# Designing a minibinder for a Flavobacterium IS982 family transposase

Target transposase sequence: MQYIIDSFPVAVCNNMRISNCKILKEEKWRGYTASMRNYFYGVKVQLLTTKNGIPIAFHFTLGKTADAKALGKMIDKLPVEASIYGDRAYTDYSLEDAVYERRCISLKIQRKSNAKRMDTLEQKNEKLKMRKKVETTISDIKKLFPRTIHAVTLNGFLIKLTLFVFWTPIK

Starting binder sequence: DEDEEEDDEKKEEYYKILKKILKKFAKNNKITNYAIESTIEFLLEVRSPEELDEFIEELEKAV

In silico complex, binder last:
């Protein structure tokens, strides 16, 4: 069965009020958004969906945690022989080989133009078709989460994040 | 060191407390149950026992 993994940030004090956001200045909270070429302090939400865009799991990681590290934890939710699709941030060739050998799970991660493991045209088309098929549904799920949470303490940030998760409708 | 065993027992106790609180306010569906568990695991990763006591007190006032 086919699944999709994606991630997005939830930042604290995404702008101007640095003096009000001292509690998340540690490196572990500092992440990078490649698509926007911008740093943030906060968490990332790792989202796992079916091929039809139905969410089956999500997981919070520190802003600094690499997406590929989170993938290893979320694979436990998948059945044997599953395929999981993700963008190039989820690249981990060692994990890819290990999960295939152990559980026949295929990591179908996007390849860079200069990747060590290149796709055939058929493989590229398969990955593109899958991402396009669920693009709108995943985008709608992302809109249910706040892009920033304004807080002056770490507990304040964590409380708002926690409360938002339980009031967010899932469709 | 024996501190690791005490930390694990305290974490399990906090897990149960947090799960009870969060289940009272969560909509009952499959994704919500995963969200509760992953949120608790994250909180236990980033907060100490003393900080969790404060967090729980503040959370109960907010809900």
């Amino acid at each position: 069965m086919q699944y999709i993994i994606d991630s997005f940030p939830v930042a604290v004090c995404n702008n101007m009020r640095i003096s009000n956001c001292k509690i998340l200045k540690e490196e572990k909270w500092r992440g990078y958004t490649a698509s926007m070429r911008n740093y943030f302090y906060g968490v990332k939400v790792q989202l796992l969906t079916t091929k039809n865009g139905i969410p089956i799991a999500f997981h919070f990681t520190l802003g600094k945690t690499a997406d590929a590290k989170a993938l290893g934890k979320m694979i436990d939710k998948l059945p044997v022989e599953a395929s999981i699709y993700g963008d190039r941030a989820y690249t981990d060739y060692s994990l890819e080989d290990a999960v295939y050998e152990r559980r026949c799970i295929s990591l179908k991660i996007q390849r860079k133009s200069n990747a060590k493991r290149m796709d055939t045209l058929e493989q590229k088309n398969e990955k593109l078709k899958m991402r396009k098929k669920v693009e709108t549904t995943i985008s709608d799920i992302k809109k249910l989460f706040p892009r920033t949470i304004h807080a002056v303490t770490l507990n304040g940030f964590l409380i708002k994040l926690t409360l938002f998760v339980f009031w967010t409708p899932i469709k | 060191d024996e501190d690791e065993e005490e930390d694990d027992e305290k974490k399990e106790e906090y897990y149960k407390i947090l799960k009870k609180i969060l289940k009272k306010f969560a909509k009952n569906n499959k994704i919500t149950n995963y969200a509760i568990e992953s949120t608790i695991e994250f909180l236990l990763e980033v907060r100490s026992p003393e900080e969790l006591d404060e967090f729980i007190e503040e959370l109960e006032k907010a809900v």

Every structure and binding effect described here is predicted by computation, not measured.

## Round 1: F55I

What happens when Phe55, in the binder's third helix, becomes isoleucine?

Prediction: The mutant outperforms the starting design in silico and is carried forward. Like the ring it replaces, Ile55 rests against the target's Asn155, Leu158 and Ile159. Binder residues 54, 59 and 62 gain contacts, though Ala26 loses one, so the smaller side chain may let this helix settle closer.

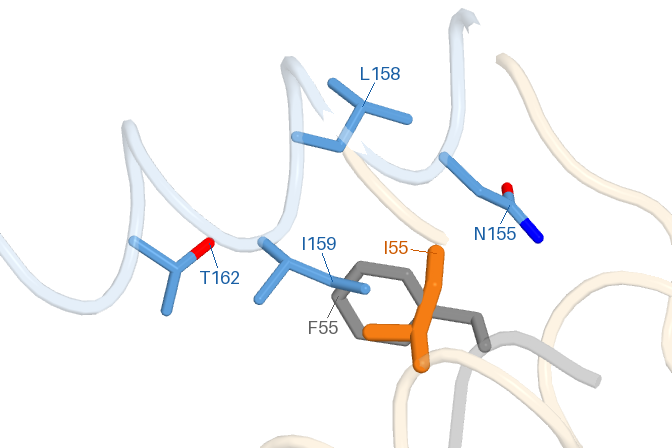
F55I beside target Asn155, Leu158, Ile159 and Thr162, with the old side chain gray, the new one orange and target residues blue. The close-ups each come from a single predicted structure, whose polar contacts are dashed; the discussion ignores those that don't recur across predictions.

## Round 2: E51D/A62Y

What about a shorter acid and a new aromatic ring in the same helix?

Prediction: This pair outperforms the best design so far in silico, and both mutations stay. Asp51 keeps the backbone hydrogen bond to target Asn155 and now also nestles against it. Where alanine met only target Leu163, Tyr62 also reaches Trp167 and hydrogen-bonds to it through its own backbone. Either change could be responsible.

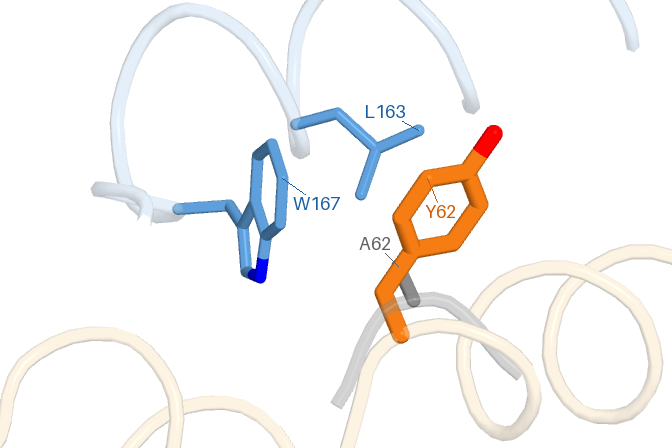
A62Y with target Leu163 and Trp167.

## Round 3: A35T/T39I

How does the binder's second helix take threonine at 35 and isoleucine at 39?

Prediction: In silico, the result outperforms the best design so far and replaces it. Thr35 still touches target Phe58 and adds a hydrogen bond to its backbone, while binder Ser38 shifts its bond from that backbone to His59. Ile39 adds target Val165 to its neighbours Phe60 and Phe166, a greasy setting that plausibly suits it better than threonine. The two contributions cannot be separated.

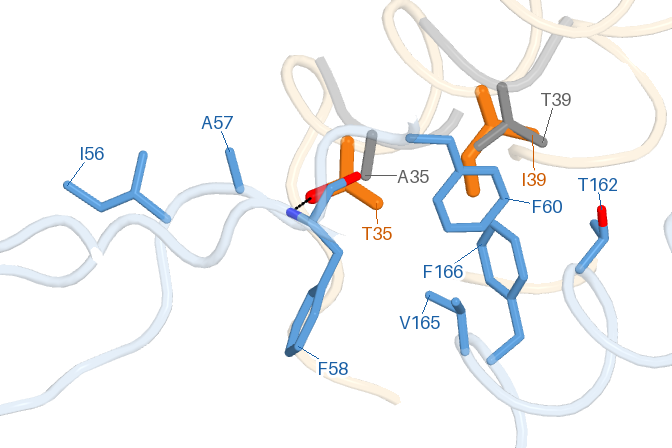
T39I and A35T with target residues including Phe58, Phe60, Val165 and Phe166.

## Round 4: K30Y/L59F

What do aromatic rings do in the binder's first loop and third helix?

Prediction: They match the best design so far in silico and are not kept. Tyr30 reaches target Ile170, where lysine had no lasting contact. Phe59 trades target Leu163 for Ile159 and Thr162, while binder Ile39 loses Val165 and Phe166. Gains and losses may cancel.

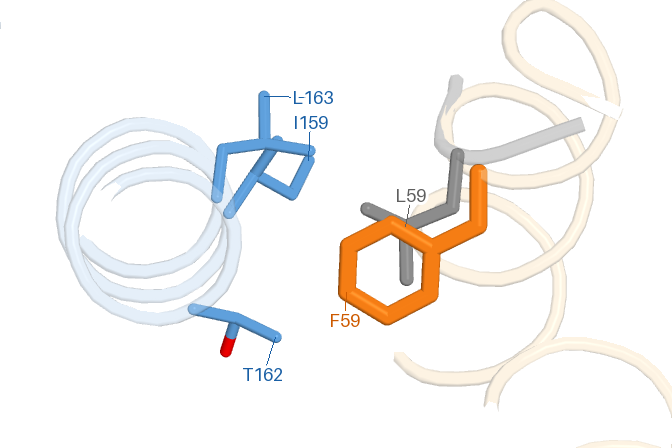
L59F with target Ile159, Thr162 and Leu163.

## Round 5: L59F

And phenylalanine at 59 alone?

Prediction: Again the computed result is about level, so Leu59 stays. The ring makes the same exchange of target Leu163 for Ile159 and Thr162, and binder Asp51 loses a hydrogen bond to Asn155. The extra bulk seems to relocate the packing without improving it.

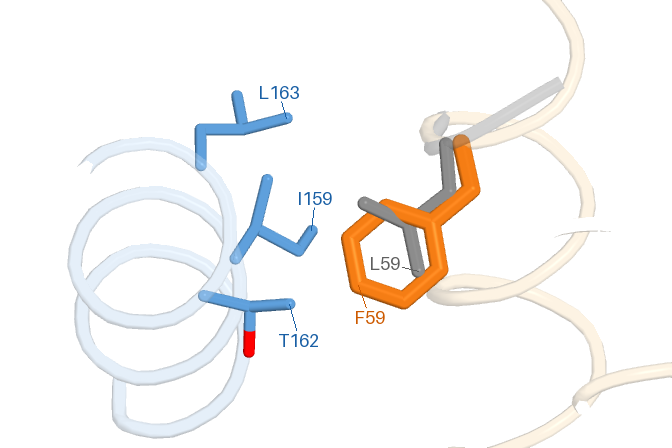
L59F alone, with target Ile159, Thr162 and Leu163.

## Round 6: A26N/K30Y

What if Tyr30 comes with asparagine at 26, in the binder's first helix?

Prediction: Little changes in silico, and neither mutation is adopted. Asn26 touches target Phe166 as alanine did, Tyr30 now meets Lys171, and binder Asn29 loses its hydrogen bond to the Phe166 backbone. Tyr30's shifting partners suggest it has no settled site.

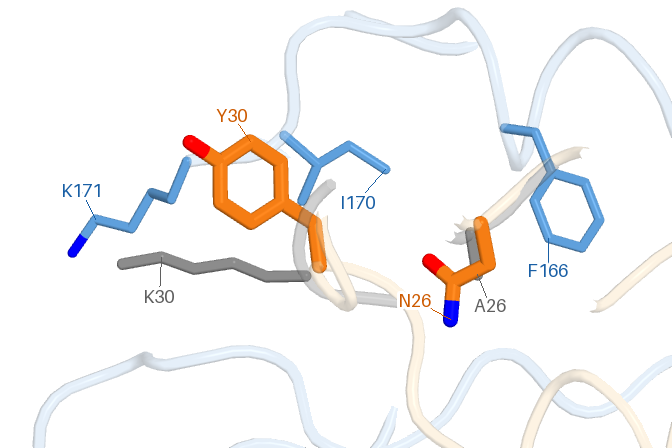
A26N and K30Y with target Phe166, Ile170 and Lys171.

## Round 7: Y34M

Can flexible methionine stand in for the ring at 34, in the binder's second helix?

Prediction: It ties with the best design so far in silico, which remains unchanged. Met34 keeps target Ala57 and Lys77 and swaps Met74 for Ile56. An aromatic ring appears unnecessary here.

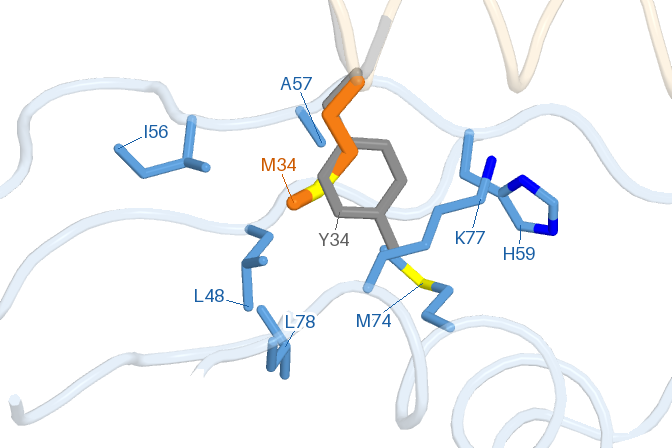
Y34M with target residues including Ile56, Ala57, Met74 and Lys77.

## Round 8: L22I/L43Q

What follows when leucines in the binder's first and second helices become isoleucine and glutamine?

Prediction: The mutant underperforms by a wide margin in silico and is dropped. Leu22 lay against target Phe166 and Leu43 against Leu158, but now no reliable bound arrangement emerges. Polar glutamine may suit that oily contact poorly, or isoleucine's branching may disturb the first helix.

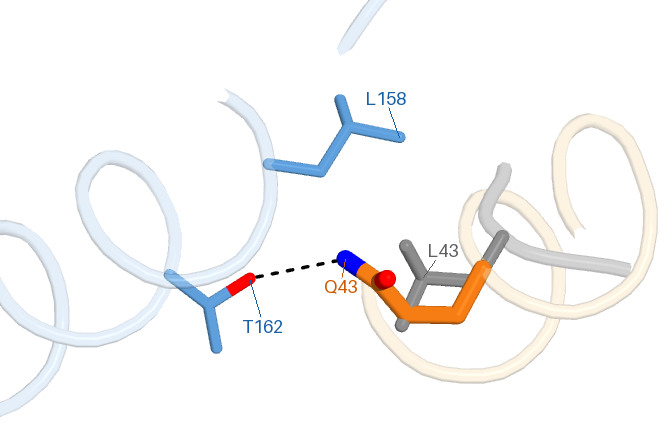
L43Q with target Leu158 and Thr162.

## Round 9: T35W

How does tryptophan fare in place of the binder's Thr35?

Prediction: It severely underperforms the best design so far in silico, so threonine stays. Trp35 spreads over target Phe58, Val165 and Phe166 but gives up the hydrogen bond to the Phe58 backbone. Although binder Ser38 picks up that bond, Asn29 and Thr32 lose theirs to the target backbone. Since alanine and threonine both fit, the large ring probably crowds the neighbouring loop.

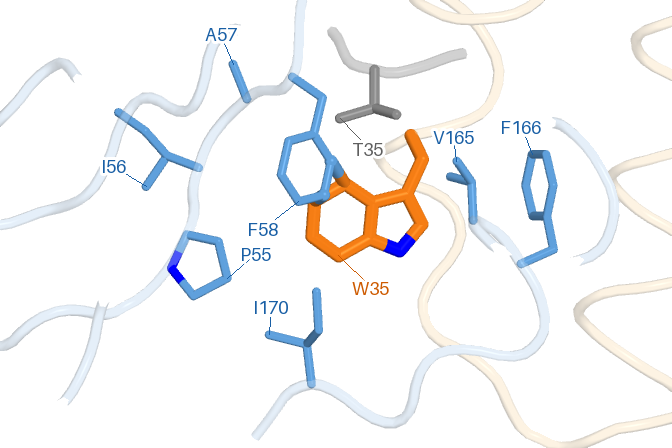
T35W with target residues including Ile56, Phe58, Val165 and Phe166.

## Round 10: I31V

Does trimming Ile31, in that binder loop, to valine matter?

Prediction: Performance in silico is essentially unchanged, and Ile31 is retained. Valine covers the same target residues, Val165 and Phe166, so either branched hydrophobic side chain seems sufficient.

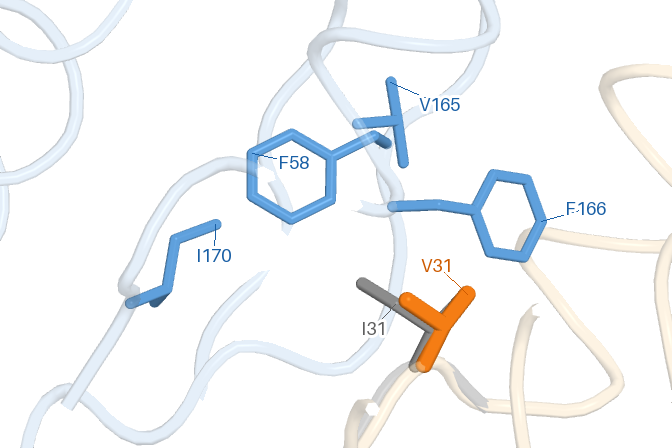
I31V with target Phe58, Val165, Phe166 and Ile170.

## Round 11: Y34W/E37Q

What about a larger ring and a neutralized acid in the binder's second helix?

Prediction: The pair draws level in silico and is set aside. Trp34 keeps tyrosine's contacts and adds target Leu48, Ile56 and Leu78. However, Gln37 makes a hydrogen bond to target Lys77 in place of a salt bridge, and binder Glu41 loses its bridge too. Broader packing may offset the lost charge pairing.

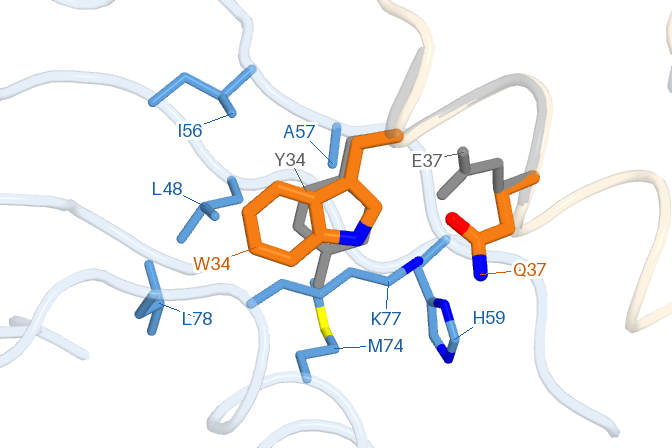
Y34W and E37Q with target residues including Leu48, Ile56, Lys77 and Leu78.

## Round 12: F25L/R47K

Are leucine at 25, in the binder's first helix, and lysine at 47, in its second loop, equivalent substitutes?

Prediction: Together they underperform the best design so far in silico and are discarded. Leu25 holds target Phe166 but loses Leu163. Lys47 preserves arginine's contacts with target Leu154, Asn155 and Leu158, yet binder Asp51 comes away from Asn155. Either loss could explain the decline.

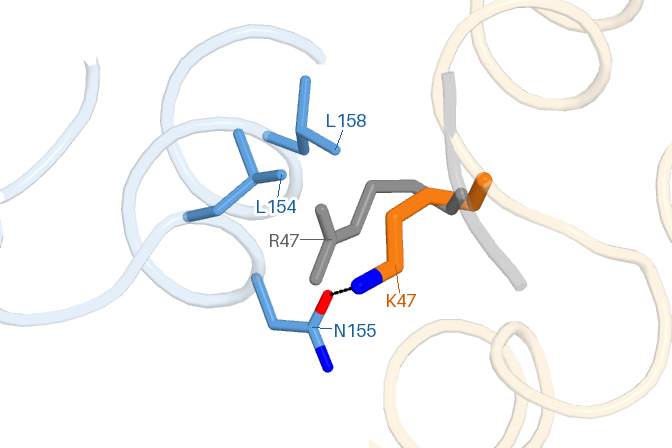
R47K with target Leu154, Asn155 and Leu158.

## Round 13: I39L/L59G

What happens with leucine at binder position 39 and glycine at 59?

Prediction: This design underperforms badly in silico, with no dependable placement on the target, and is not kept. Ile39 had contacted target Phe60, Val165 and Phe166, and Leu59 had contacted Leu163. Glycine removes a hydrophobic side chain and tends to destabilize helices, making it a plausible cause, but Leu39 may contribute.

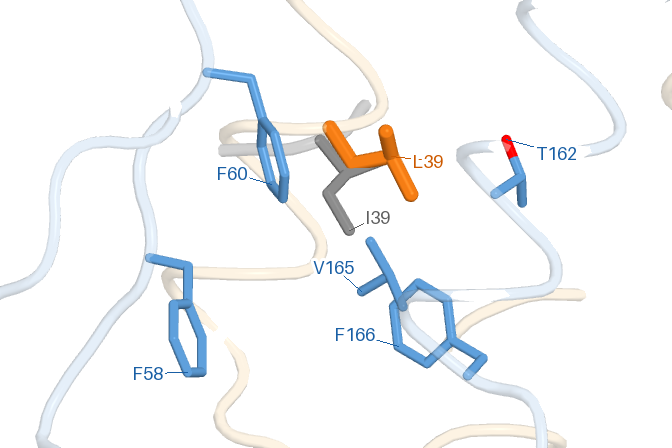
I39L with target Phe58, Phe60, Thr162, Val165 and Phe166.

## Round 14: N29L/E58L

How do leucines serve at two polar sites, in the binder's first loop and third helix?

Prediction: In silico they underperform the best design so far, which stands. Leu29 leans on target Phe166 but cannot make asparagine's hydrogen bond to its backbone. Leu58 touches target Ile159 just as glutamate did. The missing bond may be the cost, though neither mutation is tested alone.

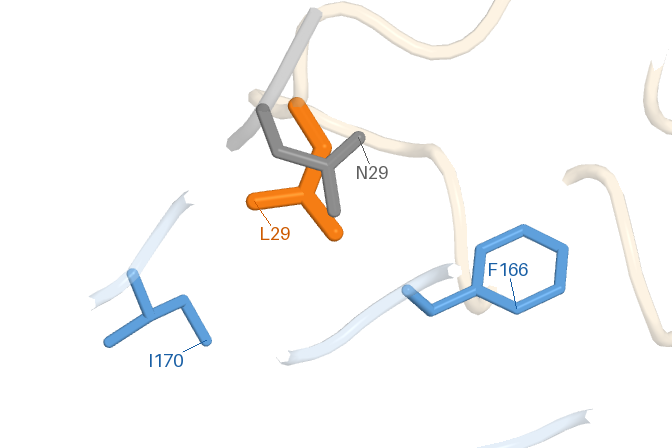
N29L with target Phe166 and Ile170.

## Round 15: F25Y/R47A

What if the binder's Phe25 gains a hydroxyl and Arg47 shrinks to alanine?

Prediction: The combination underperforms in silico and is left behind. Tyr25 keeps target Leu163 and Phe166, but Ala47 only grazes Leu158, losing Leu154 and the hydrogen bond to Asn155. As in round 12, binder Asp51 loses its backbone bond to Asn155. Arginine may help organize this corner, although position 25 changes in both rounds.

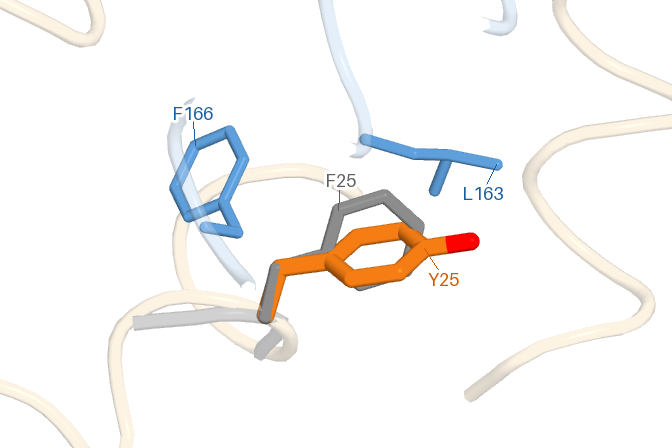
F25Y with target Leu163 and Phe166.

## Round 16: S38G

What does removing the Ser38 side chain from the binder's second helix do?

Prediction: The mutant performs about equally in silico, and serine remains. Gly38 loses the hydrogen bond to target His59 and hardly reaches it. The backbone of binder Tyr34 bonds to His59 instead, perhaps compensating.

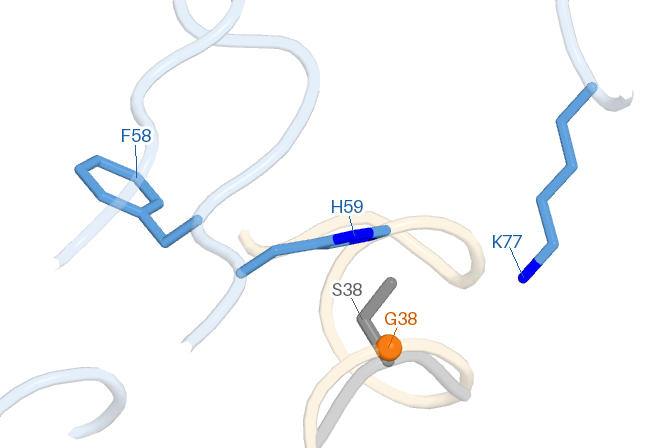
S38G with target Phe58, His59 and Lys77.

## What this target wants from a binder

The best design overall comes from round 3. It carries A35T/T39I/E51D/F55I/A62Y and greatly outperforms the start in silico, with a confidently predicted interface.

Final binder sequence: DEDEEEDDEKKEEYYKILKKILKKFAKNNKITNYTIESIIEFLLEVRSPEDLDEIIEELEKYV

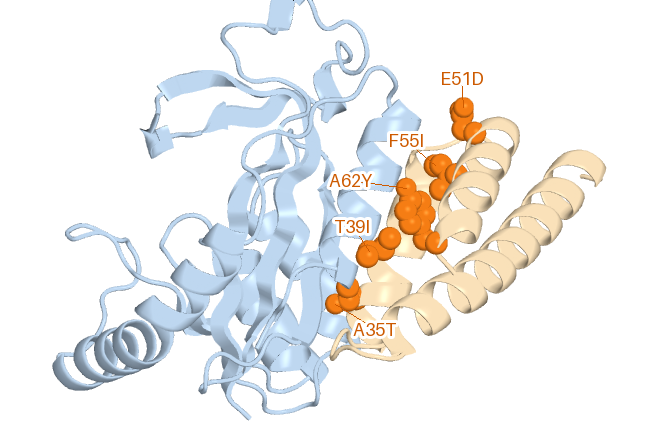
The whole final complex, with the target pale blue, the binder pale orange and side chains that differ from the start as orange spheres.

The predictions favor hydrophobic coverage of the target helix running from Leu154 to Trp167. Binder Leu22, Phe25, Ile31, Ile36 and Ile39 gather around target Phe166, while Leu43, Ile55, Leu59 and Tyr62 line the helix. Isoleucine is preferred to phenylalanine at 55. Binder Phe42, never varied, spans target Trp29, Val43 and Phe60 through Leu62.

They also favor well-placed polar groups: binder Asn29, Thr32 and a compact Thr35 bond to the target backbone, while Arg47, Asp51 and Glu54 surround target Asn155. Binder Glu37 and Glu41 pair with target Lys77. Positions 30, 31, 34 and 38 tolerate the substitutions tried.

The predictions argue against great bulk at 35. On evidence from paired mutations only, they also discourage glutamine at 43, glycine at 59, and replacing Asn29 or the Phe25 and Arg47 pair.